The target is a bacterial addiction module antidote protein of the HigA family.

Target sequence: MSQKLTPARVPTPGKILSRELEARGWTQKDLAEIMGRPVQTINEIIRGSKQITPETAIELSQALGTSAEFWTNLEAKYWLL

Starting antibody Fv, numbered sequentially along each chain: VH: QVQLVQSGAEVKKPGSSVKVSCKASGGTFRGDIISWVRQAPGQGLEWMGWILPGSGKTNYAQKFQGRVIITADESSNTAYMELNSLKSEDTAVYYCAKIVRPPVYYDDLNSVTALNIWGQGTMVTVSS VL: DIVLTQTPLSLPVSLGDQASISCRSSQSLLDSDGNTYLHWYLQKPGQSPKLLIYKVSNRASGVPDRFSGSGSGTDFTLKISRVEAEDLGVYFCSQKYSPPRNTFGAGTKLELK

Backbone model:
Amino acid sequence: MSQKLTPARVPTPGKILSRELEARGWTQKDLAEIMGRPVQTINEIIRGSKQITPETAIELSQALGTSAEFWTNLEAKYWLL
Amino acid sequence: QVQLVQSGAEVKKPGSSVKVSCKASGGTFRGDIISWVRQAPGQGLEWMGWILPGSGKTNYAQKFQGRVIITADESSNTAYMELNSLKSEDTAVYYCAKIVRPPVYYDDLNSVTALNIWGQGTMVTVSS
Amino acid sequence: DIVLTQTPLSLPVSLGDQASISCRSSQSLLDSDGNTYLHWYLQKPGQSPKLLIYKVSNRASGVPDRFSGSGSGTDFTLKISRVEAEDLGVYFCSQKYSPPRNTFGAGTKLELK
Repeated sequence: MSQKLTPARVPTPGKILSRELEARGWTQKDLAEIMGRPVQTINEIIRGSKQITPETAIELSQALGTSAEFWTNLEAKYWLL
Repeated sequence: QVQLVQSGAEVKKPGSSVKVSCKASGGTFRGDIISWVRQAPGQGLEWMGWILPGSGKTNYAQKFQGRVIITADESSNTAYMELNSLKSEDTAVYYCAKIVRPPVYYDDLNSVTALNIWGQGTMVTVSS
Repeated sequence: DIVLTQTPLSLPVSLGDQASISCRSSQSLLDSDGNTYLHWYLQKPGQSPKLLIYKVSNRASGVPDRFSGSGSGTDFTLKISRVEAEDLGVYFCSQKYSPPRNTFGAGTKLELK
């Protein structure tokens, strides 16, 4: 899947996720344990090398208290720009 | 200001249960872990478990597994800790606590990962 | 679970003294992310614990610079350069591991001679 380069000032979905973790005082390992996912998956999402799938968006919404649509919409907006 | 306000002191008999409430205000609730920590008189702090209110996911210390039930009610922003089959050694002050990121932040890549907001504590006395 | 051993359990001081409190863990607290999740709390009589130092050496908001934390691996130290009356109370070290579970040391009571 090809990725479109984005301007440096548009935050990636991974950067938004990293900010959400920082707001809660969670590490990536903490989120991984809460979600029941490998920490490498969380790391790859934060670095931007893995997309947030619909399944992952649901898991993130349950962990972070956001809607699943928040994550799927971020993913769609970022990669279209 | 983020605050945690707990229910009042309780006196219980051995074998009974207690349910302590912890109302959160001034911040988010759904996606924030609420932790429970107790302190027996003259003793140290003992972590009991936590809840993530939005999902209802809990994590309990092994010592309390099977006796503690932690719940949350999103409509009232209130977490609850219920401890069953009380014994005299359960006499303690029970605290709820959470992590809140400080408000000033341009150099805050060094995130706070420690419990920094504590409820006022709830004394539970177990006596015959 | 990780065991935190504090020494001394009681530390009598005069106001103006330097104070040093040790916390030793049963295993390294260096996380795979390179951070060390070792924290210090002060509990004054009749009050809830208050965060003093997080991640070994970072002072929480409003904590005076006479408090400093240091250490690595399994050995950690809290120092107070000049003890004031408001510093009296019980100091706890704490650690966190994933999921965010905590353990606490038994405490060190800082009290007047």

Every structure and every effect on binding described here comes from computation, not from experiment.

Trial 1. Heavy Y106, in CDR-H3, makes no stable contact with the target. What does Y106D do?

Result: Predicted binding is improved, and this becomes the running best. The aspartate makes no stable contact either, so contacts do not explain the gain.

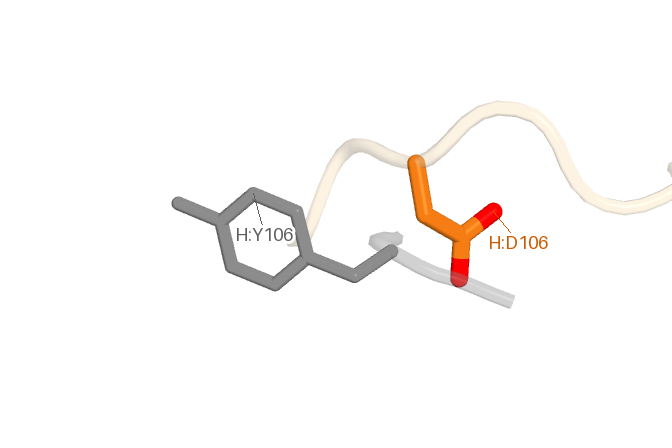
Heavy Y106D, with no target residue near enough to draw; close-ups show old side chains in gray, new ones in orange and target residues in blue. Here and below, any dashes link polar atoms that lie close in one sampled model; some don't hold up in repeat predictions, and the text doesn't count them.

Trial 2. Light P99, in CDR-L3, grazes target D30. How does P99G fare?

Result: It brings a large predicted loss, with no reliable model of the complex. Flexible glycine may undo a loop shape that proline supports.

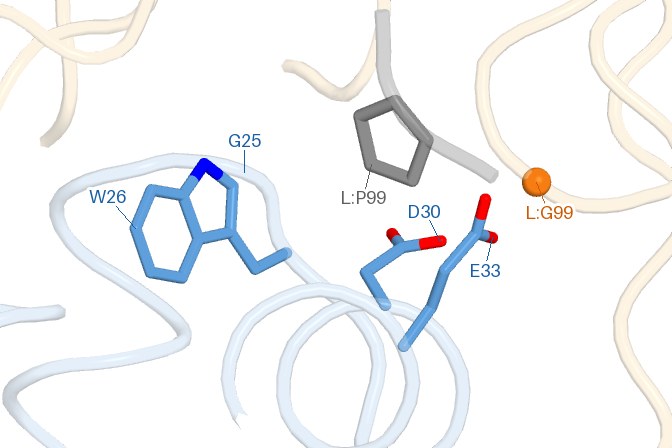
Light P99G overlaid on the earlier pose, near target G25, W26, D30 and E33.

Trial 3. Heavy P102, in CDR-H3, has no lasting target contact. What follows from P102L?

Result: The variant is a far poorer predicted binder and cannot be placed with confidence. No lost contact accounts for this; the loop, with its present sequence, may depend on proline's stiffness.

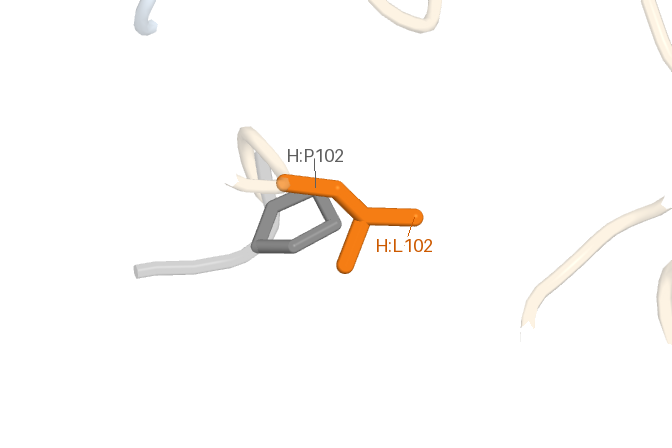
Heavy P102L overlaid on the earlier pose, with no target residue near enough to draw.

Trial 4. In CDR-H1, heavy R30 rests on target G65 and the heavy G31 backbone hydrogen-bonds to target R24. Heavy S111, in CDR-H3, brushes target E22. What do R30T, G31V and S111R do together?

Result: Predicted binding is sharply reduced, and the pose is uncertain. Valine may fit poorly where glycine brings the backbone close to the target, but any of the three could be responsible.

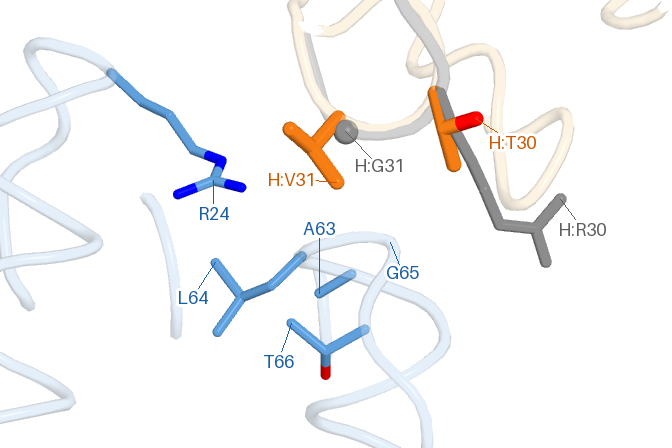
Heavy G31V and R30T overlaid on the earlier pose, near target R24, L64 and G65.

Trial 5. Heavy V104, in CDR-H3, does not consistently touch the target. Does V104P matter?

Result: Predicted binding is essentially unchanged, and the mutation is not kept. Proline finds no steady partner either, and light D31 stops packing against target K29 at no evident cost.

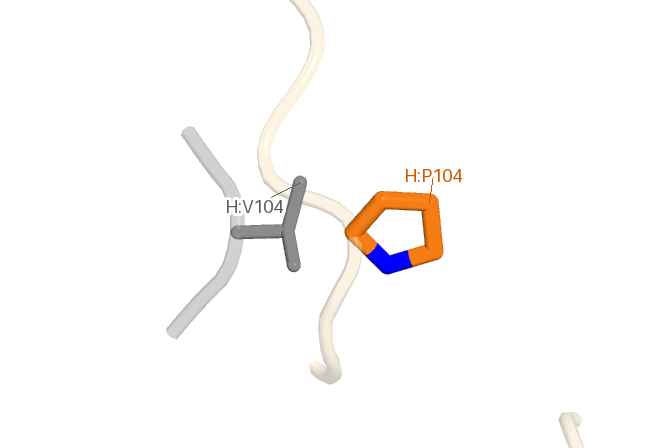
Heavy V104P, with no target residue within drawing range.

Trial 6. In CDR-H2, heavy S55 grazes target Q62 and heavy K57 hydrogen-bonds to the target I34 backbone. Heavy D108 (CDR-H3) has no stable contact, and light Y37 (CDR-L1) lies against target T27. What comes of heavy S55T, K57R and D108L with light Y37W?

Result: There is a large predicted loss. Heavy R57 bonds to the backbones of target E33 and I34 and packs against I34, while the other three positions behave as before. However, the pose shifts: heavy R30 leaves target G65, light D31 loses its salt bridge to target K29, and heavy R101 nears the similarly charged target R24. These changes probably outweigh the added contacts.

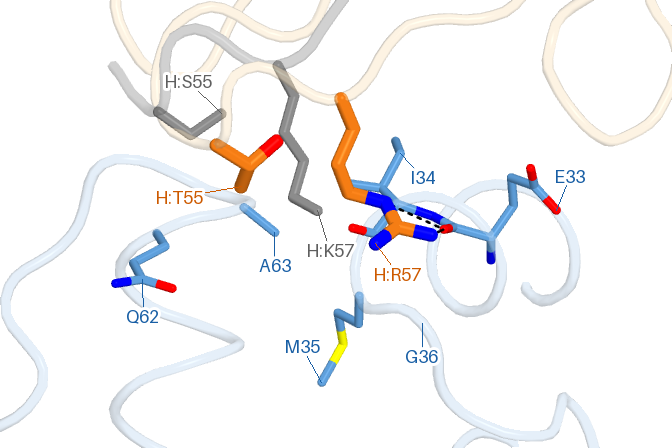
Heavy K57R and S55T near target E33, I34 and Q62.

Trial 7. Heavy R30 meets target G65, heavy L52 (CDR-H2) packs against target W26 and A63, and light K96 (CDR-L3) forms a salt bridge with target D30. How do heavy R30T, heavy L52I and light K96E fare?

Result: Predicted binding is greatly reduced, leaving no trustworthy pose. Placing a negative charge opposite target D30 is a likely cause, though it is not tested alone.

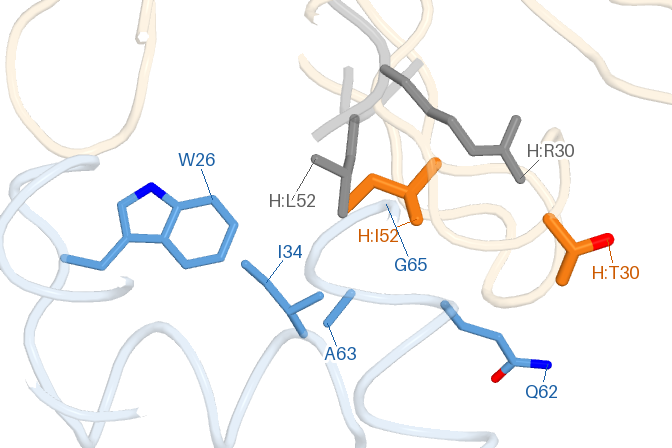
Heavy L52I and R30T near target W26, A63 and G65.

Trial 8. Heavy L52 sits against target W26 and A63. In CDR-L3, light S98 skims target D30 and E33, and light P99 skims D30. What happens with heavy L52K plus light S98W and P99Y?

Result: This is a much poorer predicted binder, with no dependable pose. A charge in a hydrophobic patch could be costly, as could crowding by two aromatic rings.

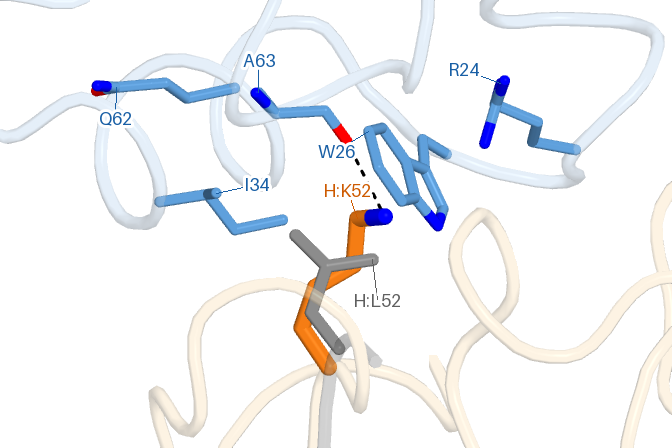
Heavy L52K near target W26, I34 and A63.

Trial 9. Light S32 (CDR-L1) hydrogen-bonds to target K29, while light Y97 and P100 (CDR-L3) lack steady contacts. What is the effect of S32D, Y97G and P100H?

Result: A predicted gain carries all three into the running best. Light D32 only brushes target K29 and light G97 grazes target D30, but the light H100 backbone hydrogen-bonds to D30. Heavy W50 and I99 gain packing against target I34 and G25, respectively, suggesting that a reshaped CDR-L3 helps seat both chains.

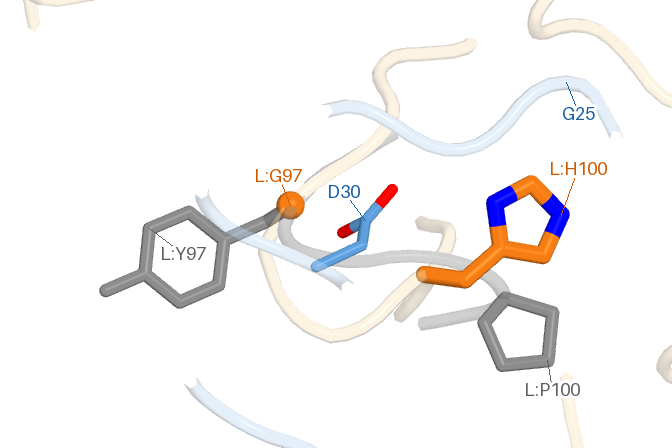
Light P100H and Y97G near target G25 and D30.

Trial 10. In CDR-H3, heavy V104, D107 and N110 have no stable contacts, and heavy T113 rests on target G25. What do V104P, D107P, N110Q and T113H do?

Result: Predicted binding is improved, and all four are kept. Heavy H113 hydrogen-bonds to target E22 and the G25 backbone, and packs along G25, W26 and T27. Heavy P107 meets target R19, heavy Q110 brushes target E22, and heavy P104 still has no partner. Histidine's polar ring plausibly suits this site by both bonding and packing, but its share is not isolated.

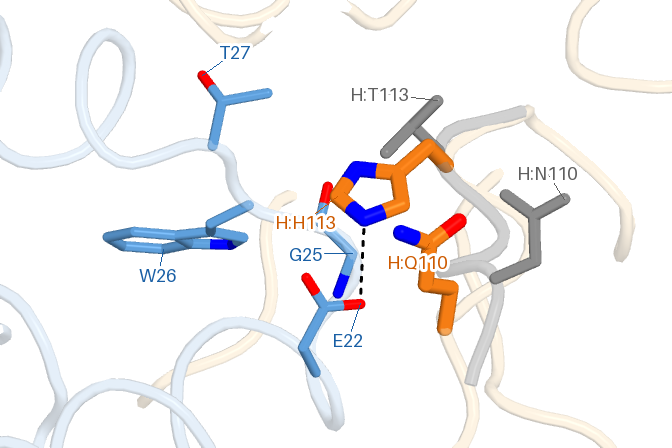
Heavy T113H and N110Q near target E22, G25, W26 and T27.

Trial 11. Heavy P107 touches target R19, heavy S111 bonds to and packs against target E22, and light K96 pairs with target D30. How do heavy P107A, heavy S111G and light K96L fare?

Result: The predicted loss is large, and the complex cannot be modelled reliably. As in trial 7, removing the salt-bridging lysine is a suspect, though a looser CDR-H3 could contribute.

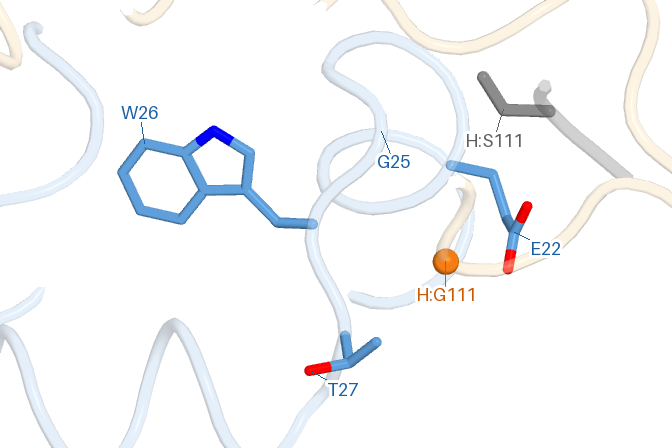
Heavy S111G overlaid on the earlier pose, near target E22, G25, W26 and T27.

Trial 12. The heavy G31 backbone bonds to target R24, heavy P107 touches target R19, and light P99 lies against target E33. What follows from heavy G31Q, heavy P107N and light P99K?

Result: Predicted binding is strongly reduced, with no credible placement. Replacing a glycine and two prolines may disturb the shapes of three loops.

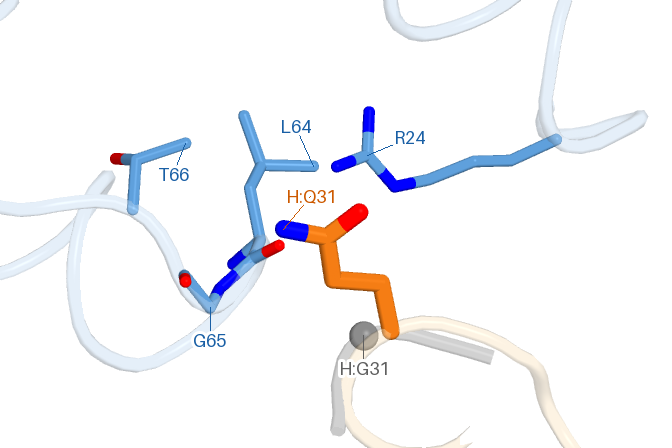
Heavy G31Q overlaid on the earlier pose, near target R24, L64 and G65.

Trial 13. Heavy R30 touches target G65, and heavy R101 (CDR-H3) touches target A23. Light S98 hydrogen-bonds to target D30 and to the K29 and D30 backbones. What comes of heavy R30H, heavy R101V and light S98W?

Result: The variant is a poorer predicted binder. Heavy H30 only grazes target G65, while heavy V101 still meets target A23. Light W98 packs against target K29 and E33 and keeps the K29 bond, but no longer bonds to D30. Extra bulk may not compensate for serine's hydroxyl.

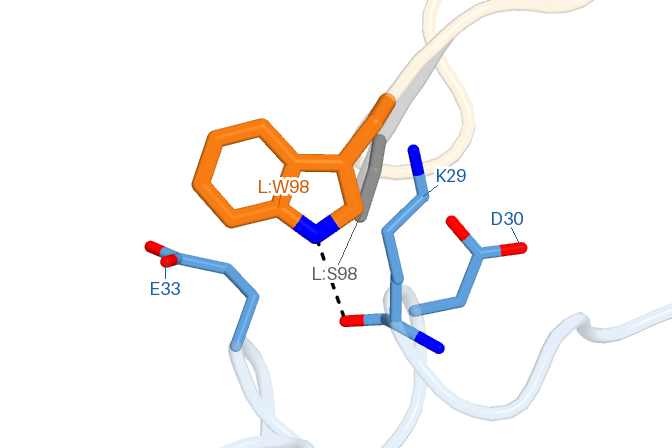
Light S98W near target K29, D30 and E33.

Trial 14. Heavy I99 (CDR-H3) rests on target G25, heavy H113 bonds to target E22 and G25, and light H100 bonds to target W26 and D30. What do heavy I99L, heavy H113Y and light H100L do?

Result: They cause a large predicted loss. Heavy L99 merely brushes target R24, heavy Y113 has no stable contact, and light L100 lacks the bond to target W26. Losing the histidines' interactions probably contributes.

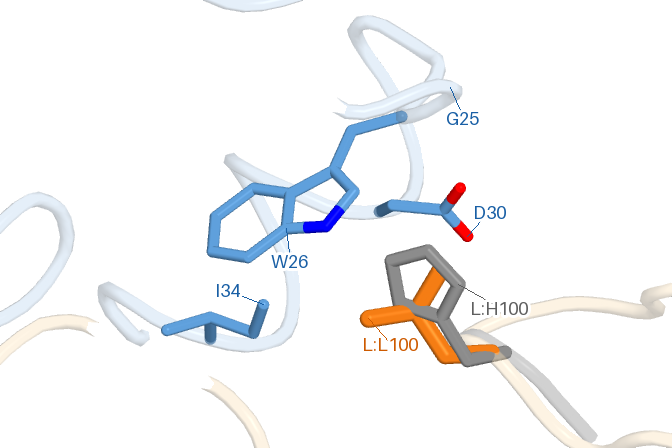
Light H100L near target G25, W26, D30 and I34.

Trial 15. Heavy P102 still has no lasting target contact. How does P102L fare in the present running best?

Result: This is a better predicted binder and becomes the running best. Heavy L102 packs against target A23, and their backbones share a hydrogen bond, perhaps helped by the backbone NH that proline lacks. The same mutation gives a large predicted loss in trial 3, so the mutations kept since then presumably position the loop to use it.

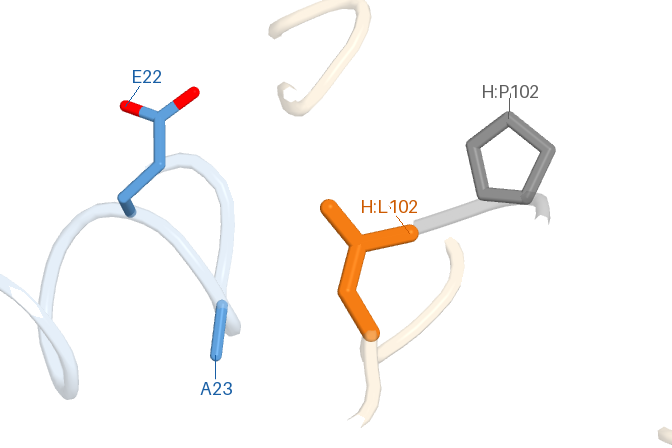
Heavy P102L near target E22 and A23, with the old binder overlaid on the new pose.

Trial 16. Light H100 packs against and hydrogen-bonds to target W26 and D30. What does H100L do alone?

Result: Predicted binding is reduced. Leucine keeps the packing and its backbone bond to target D30, but the bond to target W26 disappears, along with some CDR-H3 contacts. Filling the space appears insufficient without a polar group.

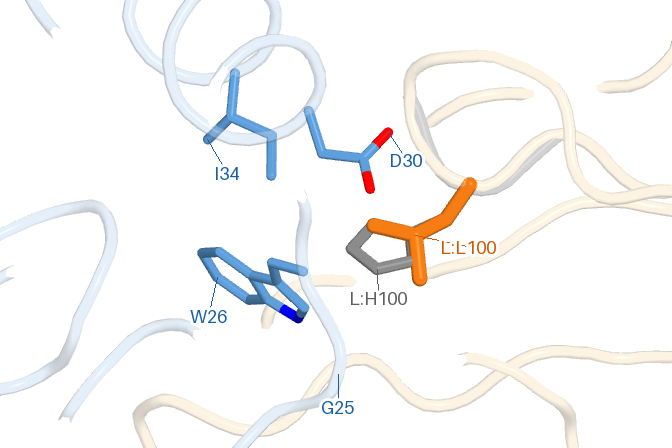
Light H100L beside target G25, W26, D30 and I34.

Trial 17. Heavy R101 packs against target A23 and the similarly charged R24. Heavy L109 (CDR-H3) grazes target E22, light D33 (CDR-L1) grazes target T27, and light S98 bonds to target K29, D30 and E33. What happens with heavy R101Y and L109N plus light D33H and S98A?

Result: A large predicted loss leaves the pose unresolved. Any relief of charge repulsion may be outweighed by removing serine's hydroxyl, though the four effects cannot be separated.

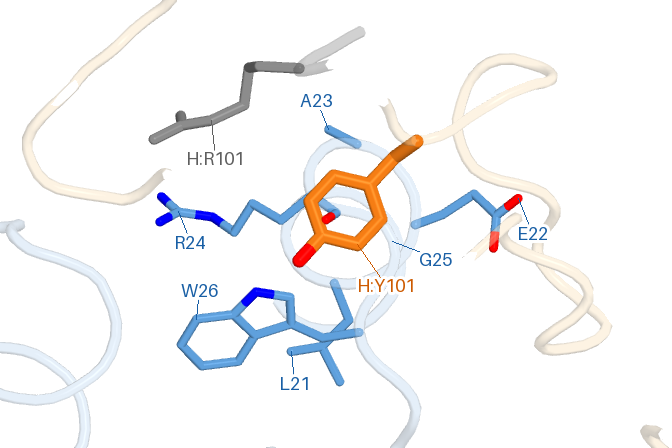
Heavy R101Y overlaid on the earlier pose, near target E22, A23 and R24.

Trial 18. Heavy I99 lies against target G25. What is the effect of I99Y?

Result: Predicted binding is greatly reduced. Tyrosine contacts target R24 and G25, and heavy R101 leaves target R24 for a salt bridge with E22, but heavy L102 loses its backbone bond with target A23. The larger ring probably displaces the loop.

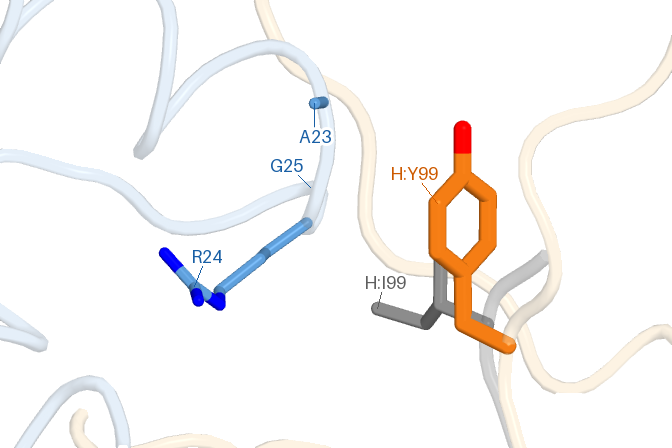
Heavy I99Y near target A23, R24 and G25.

The best design overall comes from trial 15 and is a far better predicted binder than the start. It carries heavy P102L, V104P, Y106D, D107P, N110Q and T113H, with light S32D, Y97G and P100H.

Final sequence: VH: QVQLVQSGAEVKKPGSSVKVSCKASGGTFRGDIISWVRQAPGQGLEWMGWILPGSGKTNYAQKFQGRVIITADESSNTAYMELNSLKSEDTAVYYCAKIVRLPPYDPDLQSVHALNIWGQGTMVTVSS VL: DIVLTQTPLSLPVSLGDQASISCRSSQSLLDDDGNTYLHWYLQKPGQSPKLLIYKVSNRASGVPDRFSGSGSGTDFTLKISRVEAEDLGVYFCSQKGSPHRNTFGAGTKLELK

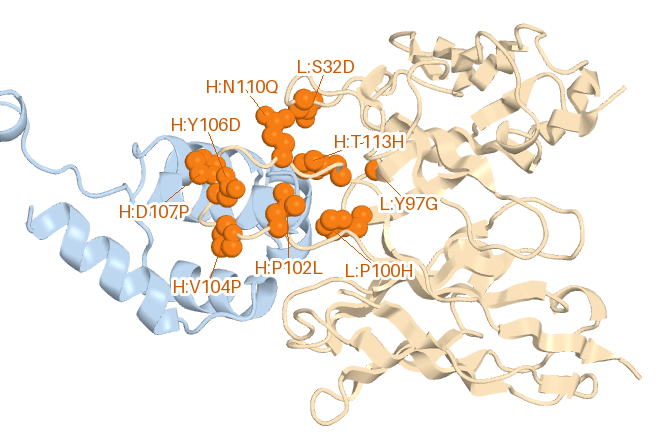
The final complex, with the target pale blue, the binder pale orange and side chains that differ from the start as orange spheres.

The predictions favor a binder that follows the target's G25–T27 loop and its flanking helices closely. On the target E22–W26 side, they favor histidine at heavy 113, serine at heavy 111, isoleucine rather than a bulky ring at heavy 99, and leucine at heavy 102 once the surrounding loops accommodate it. Around target D30, they favor a positive charge at light 96, a small hydroxyl side chain at light 98, and a histidine at light 100 that also bonds to target W26. Hydrophobic heavy I33, W50 and L52 cover target W26, I34 and A63.

The predictions argue against glycine at light 99, leucine at light 100 and tyrosine at heavy 99. They also favor retaining heavy G31, heavy L52 and light K96, although that evidence, like that for heavy 111, heavy 113 and light 98, comes only from combined mutations. Added contacts tend to bring no predicted gain when they displace established ones.